Mutational analysis of a minibinder against a Leptospira STAS domain-containing protein

The target, a STAS domain-containing protein from Leptospira, had the sequence: MARKTKYLSIREIENAYEIQVHSKEYTPEVEDEITSVIAMLFFQTRSHIQLDVTSLNSIPQAFLTQILRLAKDLRMKKRVLVLLGVPYSVYFVLQRFQLLSLFFQTKEGMIRKKFHNPLLAKEESQG

The starting design, a minibinder of 87 residues, had the sequence: GQSLSKLFKKMSELFENPDDDITKKELKKLKKEFEGLKKRAKEFFKEIKKYLKSKGIDDDEKFKYLKKYFWVILGVVKDELDFYLNN

Here is the predicted structure of the unmutated complex.
């Protein structure tokens, strides 16, 4: 399933589709592409969804709302959302709100690779 | 009020099982409890800061981002509770 996008990579992986964001900022244009791709994958496939947001400097409330709603909607269909590349601050707060169970957690985990060890990690504010 | 852990657990269970027969009265009570978190935020942030220090994380910038995302995610939760109350 190939889709022409400016800010996303989409590829099929093991019974899932991977969406990788290639923007530092969550602009209206990025939001439109993500929303369209998510809707297409949710309604036109039965696959799990993996969303990699490593490139984003920050994750705004609108995007977190969309992510949490997607995770919930997928669970109702017995599908999972794998969320990758979030900053430690987002992960920690999701944990405190006990929302991590909405996501399927892989061996790689949810936190950005270069900040996998929270004792050595720094929040990436400059990209 | 209930402990913060029980409050977050109730909300998490709603998100995991949205088809559960939760009453409108229970939803309004849950929304009120989350709205009340604004008044308790200072104590909650003190507890988080102490916890992070116990893990060797004493970084004001990291703590600033944690407070930012606390408010962001609280907003998301309240928006979802409003959604359930209107549907």

The site was largely helical. Target residues L64, L68, F92, V93, F97, L99 and L102 offered a hydrophobic surface, accompanied by polar Q61, S89, Q98 and S101 and basic R69, K72, R75 and R96. The binder engaged it with three helices. All structures and binding effects described here were model predictions, and experiments might show otherwise. Each round mutated the baseline, the best design up to that point.

Round 1 combined K62→E and F70→S in helix 3, and predicted affinity fell. K62 had hydrogen-bonded to the backbone of target A121, and F70 had rested on target F97. The variant could not be placed reliably, so neither lost interaction could be blamed, and the baseline stood.

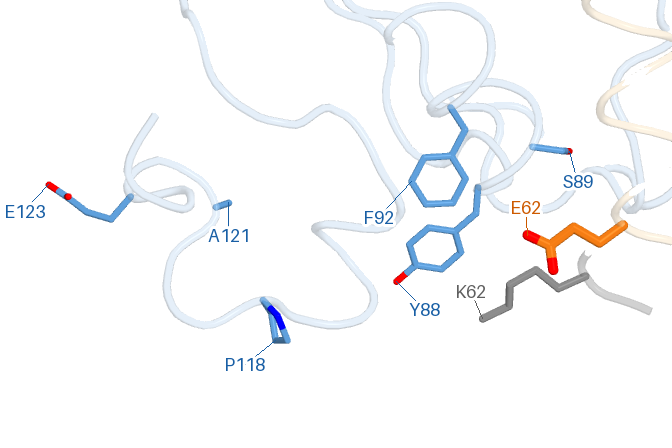
K62→E near target Y88, S89 and A121, with the old side chain gray, the new one orange and target residues blue. Throughout, dashed lines are the polar contacts of just the one model drawn; only those that persist from model to model count as bonds in the text.

In round 2, F44→D and I48→K were predicted to impair binding severely. These helix 2 residues had packed against target R96 and F92, respectively. No credible complex emerged, perhaps because charged groups replaced nonpolar contact surfaces, and both were discarded.

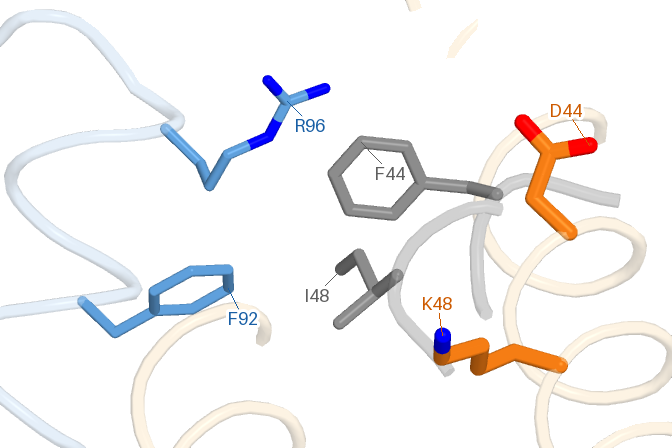
I48→K and F44→D, laid onto the earlier design's pose, with target F92 and R96.

Round 3 paired Y69→N with I73→V, which was predicted to be deleterious. In helix 3, Y69 had bonded to the backbone of target I59 and touched L64, V90 and V93, while I73 met target V93, L94 and F97. Shrinking both may have removed too much packing here, although the binding mode was uncertain. Neither was kept.

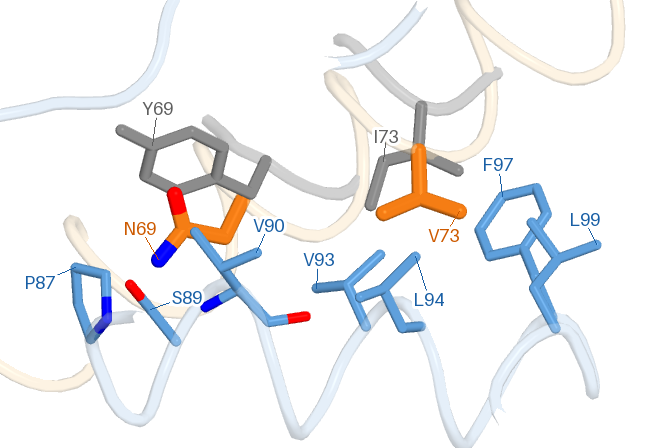
Y69→N and I73→V, laid onto the earlier design's pose, with target V90, V93, L94 and F97.

With E16→H, I48→M and Y84→D in round 4, predicted affinity rose. In helix 1, E16 had touched target R75 and hydrogen-bonded to S101. Histidine kept that bond, packed against target S101 and L102, and bonded to R75 through its own backbone. M48 still met target F92, and D84 replaced a hydrogen bond to target K72 with a salt bridge, although binder E80 stopped packing against target R69. All three entered the baseline, their separate contributions unknown.

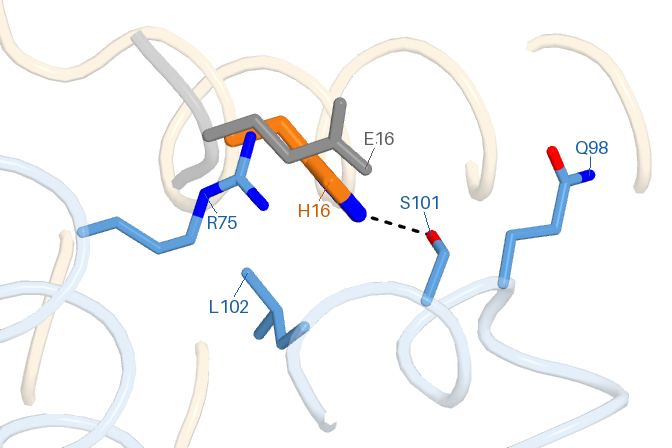
E16→H with target R75, Q98, S101 and L102.

Round 5 introduced H16→K, I73→V and E80→D, together predicted to be highly damaging. The model gave no dependable arrangement. Lysine might have been repelled by target R75, and the shorter aspartate might have missed the salt bridges of E80 to target R69 and K72. The set was dropped.

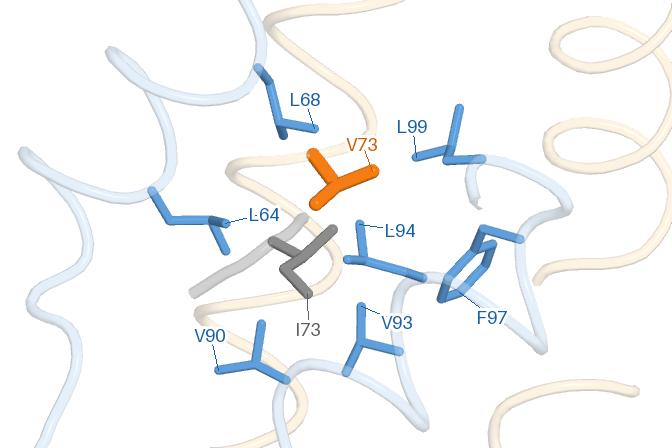
I73→V with target V93, L94 and F97.

K62→E and I73→V, combined in round 6, were predicted to improve binding and were carried forward. Position 62 only grazed target Y88 with either side chain, and valine kept target V93 and F97 while losing L94. These contacts did not explain the gain, but both mutations had evidently been viable despite their earlier losses in other combinations.

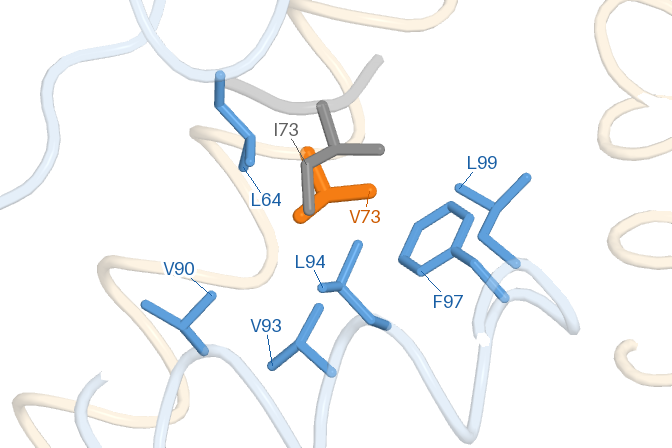
I73→V with target L64, V93, L94 and F97.

Round 7 brought F8→L, H16→Q and K55→E, and predicted affinity declined. L8 still reached target F97, Q16 preserved the bonds to target R75 and S101 and added contacts with Q98 and L99, and E55 gave up a faint contact with target L119. Nearby, binder S5 and S12 lost contacts with target Q98, with S12 turning to F97 and L99. Helix 1 may have been seated less well, and the baseline was retained.

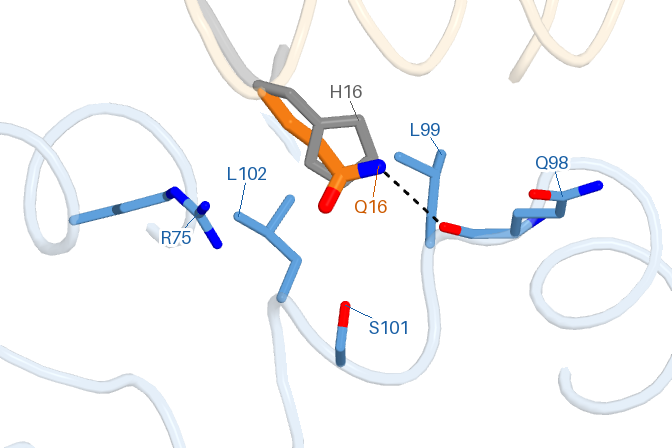
H16→Q with target R75, Q98, S101 and L102.

In round 8, Y69→N with L74→Q was predicted to be strongly deleterious. Y69 had contacted target I59, S89 and V90, and L74 had lain against target F97. A polar amide would plausibly suit that aromatic ring poorly, but no trustworthy complex was available to confirm this. Both were rejected.

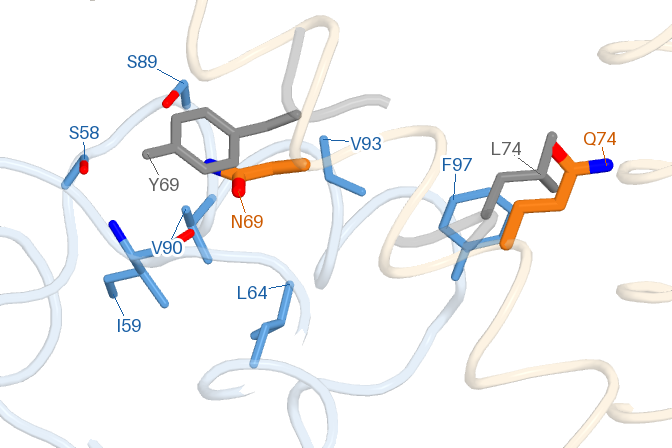
Y69→N and L74→Q with target I59, S89, V90 and F97.

Round 9 made Y65→D and L66→I in helix 3, a pair predicted to be advantageous. Position 65 remained at the margin of target S89. Isoleucine kept the leucine's contacts with target S89 and F92 and added V93, while binder K68 gained target Q61. The different branching may have fitted this surface more closely, and the variant became the baseline.

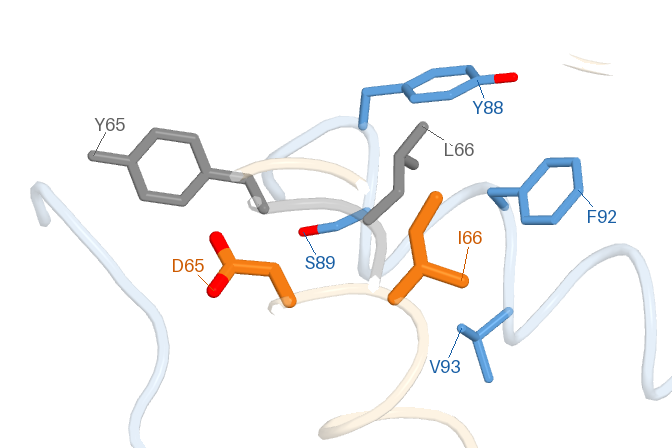
L66→I and Y65→D with target S89, F92 and V93.

When round 10 applied F15→Y and F44→D, predicted affinity fell sharply. In helix 1, F15 had sat among target K72, L99 and L102. Tyrosine stayed there and bonded to the backbone of target L68, D44 traded packing for a salt bridge with target R96, and binder M11 lost target F97. The new polar bonds may not have repaid the cost of removing water from these groups. The baseline was unchanged.

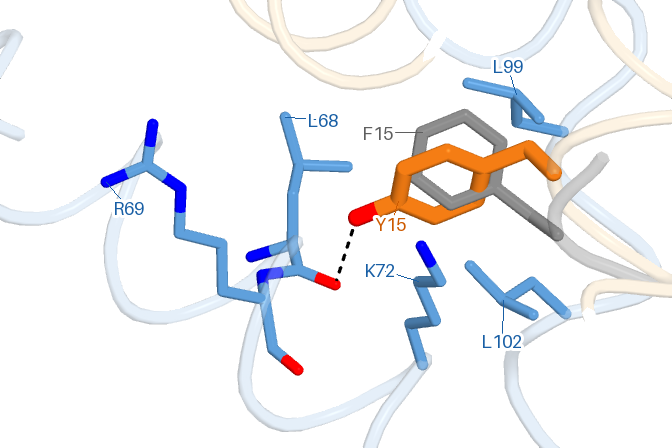
F15→Y with target L68, K72, L99 and L102.

Round 11 joined F8→L to F15→Y and was predicted to impair binding greatly. Y15 again bonded to the backbone of target L68, and L8 kept target F97 but lost R96. Binder S5, M11 and Y51 also lost contacts. This repeated loss suggested that a hydroxyl was unwelcome at 15, though it was never tested alone. Neither mutation was adopted.

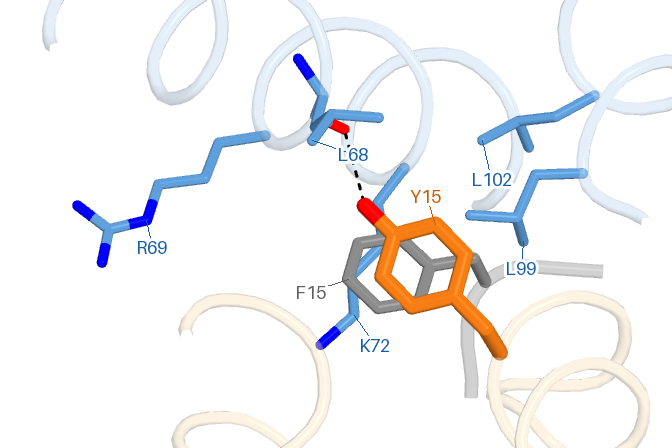
F15→Y with target L68, R69, K72, L99 and L102.

The mutations of round 12, K9→N and V73→I, were predicted to be damaging and were set aside. Position 9 only brushed target Q98 before and after. Isoleucine regained target L94 but lost L68, which valine by then contacted. Together with round 6, this suggested that the smaller residue fitted better.

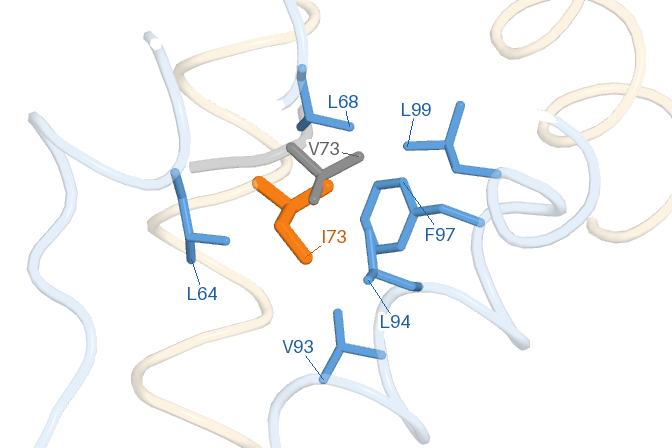
V73→I with target L68, V93, L94 and F97.

In round 13, K9→S, H16→L and V72→F lowered predicted affinity substantially. S9 gained a hydrogen bond to target Q98, but L16 kept only nonpolar contacts with target L99 and L102, losing the bonds to R75 and S101. In helix 3, F72 met target P60 and Q61 instead of Q61 and L64. Lost polar bonds or added bulk could have been responsible, and the set was abandoned.

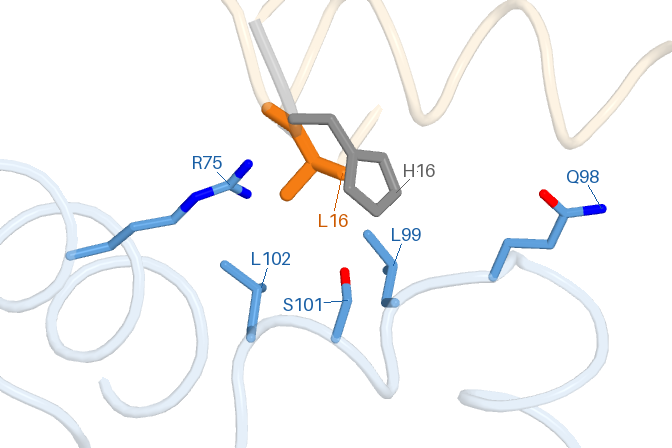
H16→L, with the old binder laid onto the new pose, near target R75, S101 and L102.

Round 14 combined Y69→N, F70→S and V72→T, and was predicted to be beneficial. N69 gave up target I59 and V90, kept L64 and V93, and hydrogen-bonded to both the backbone and side chain of S89. S70 still touched target F97. Threonine, similar in shape to valine, preserved packing against target Q61 and L64 while adding a hydrogen bond to Q61. All three were adopted. Since N69 and S70 had appeared in losing variants, their value seemed to depend on their neighbours.

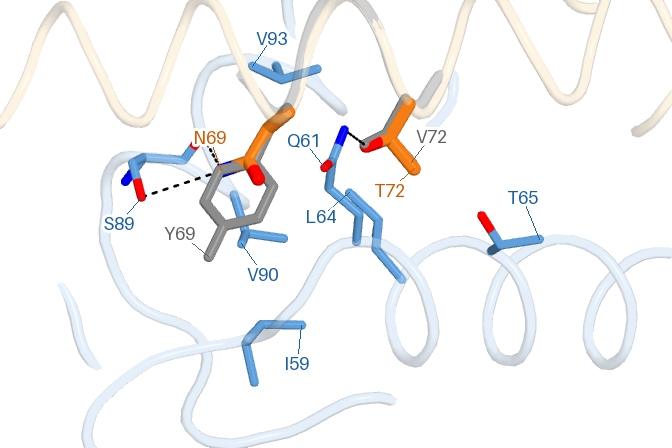
Y69→N and V72→T with target Q61, L64, S89 and V93.

After Q2→K and H16→M in round 15, predicted affinity dropped steeply. Position 2 made no lasting target contact in either form. Methionine kept the backbone bond to target R75 and packed against R75, L99 and L102, but lost the histidine's bond to the backbone of target Q98 and its contact with S101. Position 16 was therefore the likelier cause, and the baseline stood.

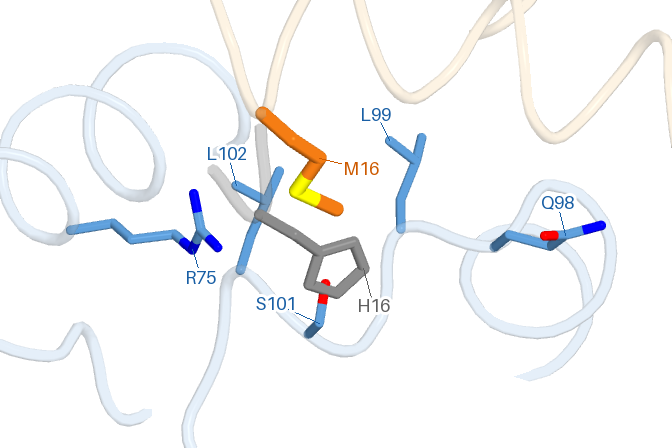
H16→M with target R75, Q98, S101 and L102.

Round 16 comprised F8→L, H16→M and K68→A, which were predicted to be very damaging. M16 again lacked the bond to target Q98. L8 also lost Q98, as did binder S5 and S12, and A68 no longer reached target Q61. Weaker anchoring of helix 1 was a plausible explanation, and none was kept.

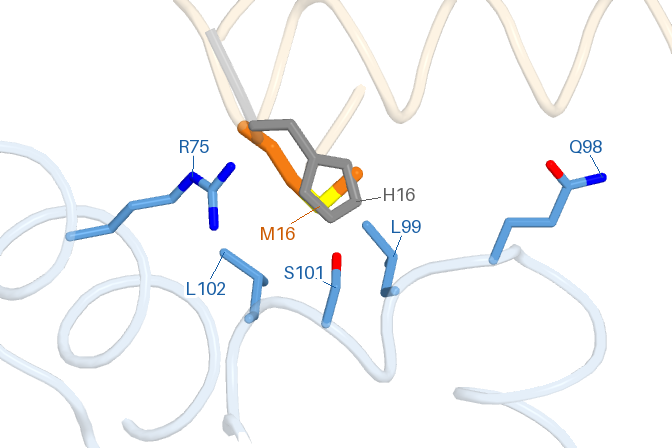
H16→M, with the old binder laid onto the new pose, near target R75, Q98 and L102.

In round 17, V76→R and D79→Y were predicted to impair binding severely. In helix 3, V76 had packed against target T65 and L68, and D79 had formed a salt bridge with target R69. The variant had no reliable placement and was discarded. A long cation probably fitted the nonpolar patch poorly, and tyrosine could not supply the negative charge.

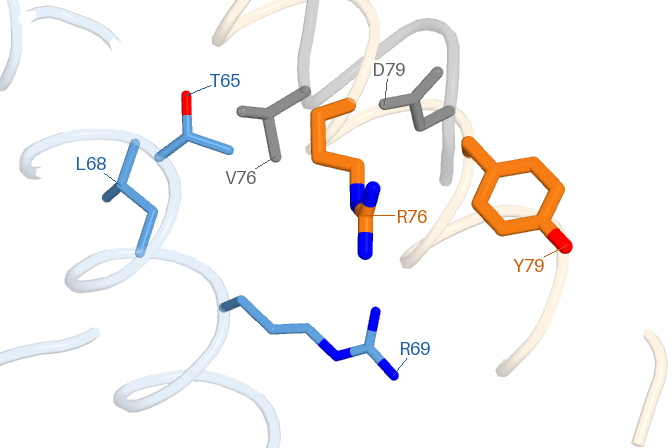
V76→R and D79→Y with target T65, L68 and R69.

The best design overall was that of round 14, with a confidently modelled interface and predicted binding far better than at the start. It carried E16→H, I48→M, K62→E, Y65→D, L66→I, Y69→N, F70→S, V72→T, I73→V and Y84→D.

Its sequence was: GQSLSKLFKKMSELFHNPDDDITKKELKKLKKEFEGLKKRAKEFFKEMKKYLKSKGIDDDEEFKDIKKNSWTVLGVVKDELDFDLNN

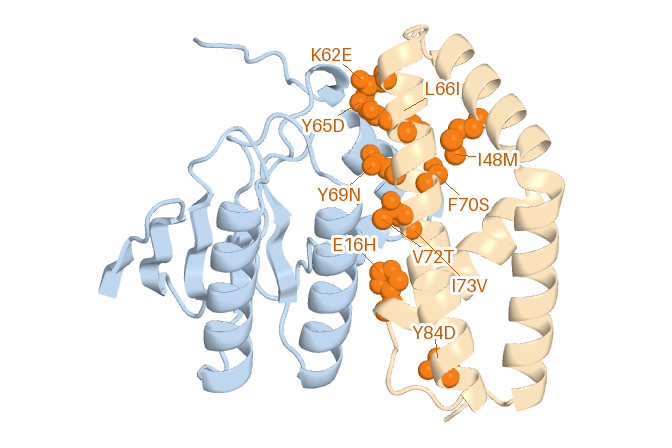
The final complex, with the target pale blue, the binder pale orange and side chains that differ from the start as orange spheres.

The predictions favored a hydrophobic centre with well-matched polar partners, although mutations always came in groups and individual preferences remained inferences. Binder F8, F44, V73 and L74 gathered around target F97, while M48 and I66 covered target F92. F15 supplied an unsubstituted ring for target L99 and L102, and V76 a compact side chain for target T65 and L68. Histidine, both aromatic and able to hydrogen-bond, was preferred at 16 beside target R75, Q98 and S101. Small polar residues at 69 and 72, introduced together with S70, suited target S89 and Q61, and acidic D79 and E80 complemented target R69 and K72.

The predictions argued against leucine at 8, tyrosine at 15, replacing H16, charges at 44, 48 or 76, glutamine at 74, and extra bulk at 72 or 73. New hydrogen bonds or salt bridges did not by themselves raise predicted affinity, and appeared most useful where the surrounding nonpolar packing was preserved.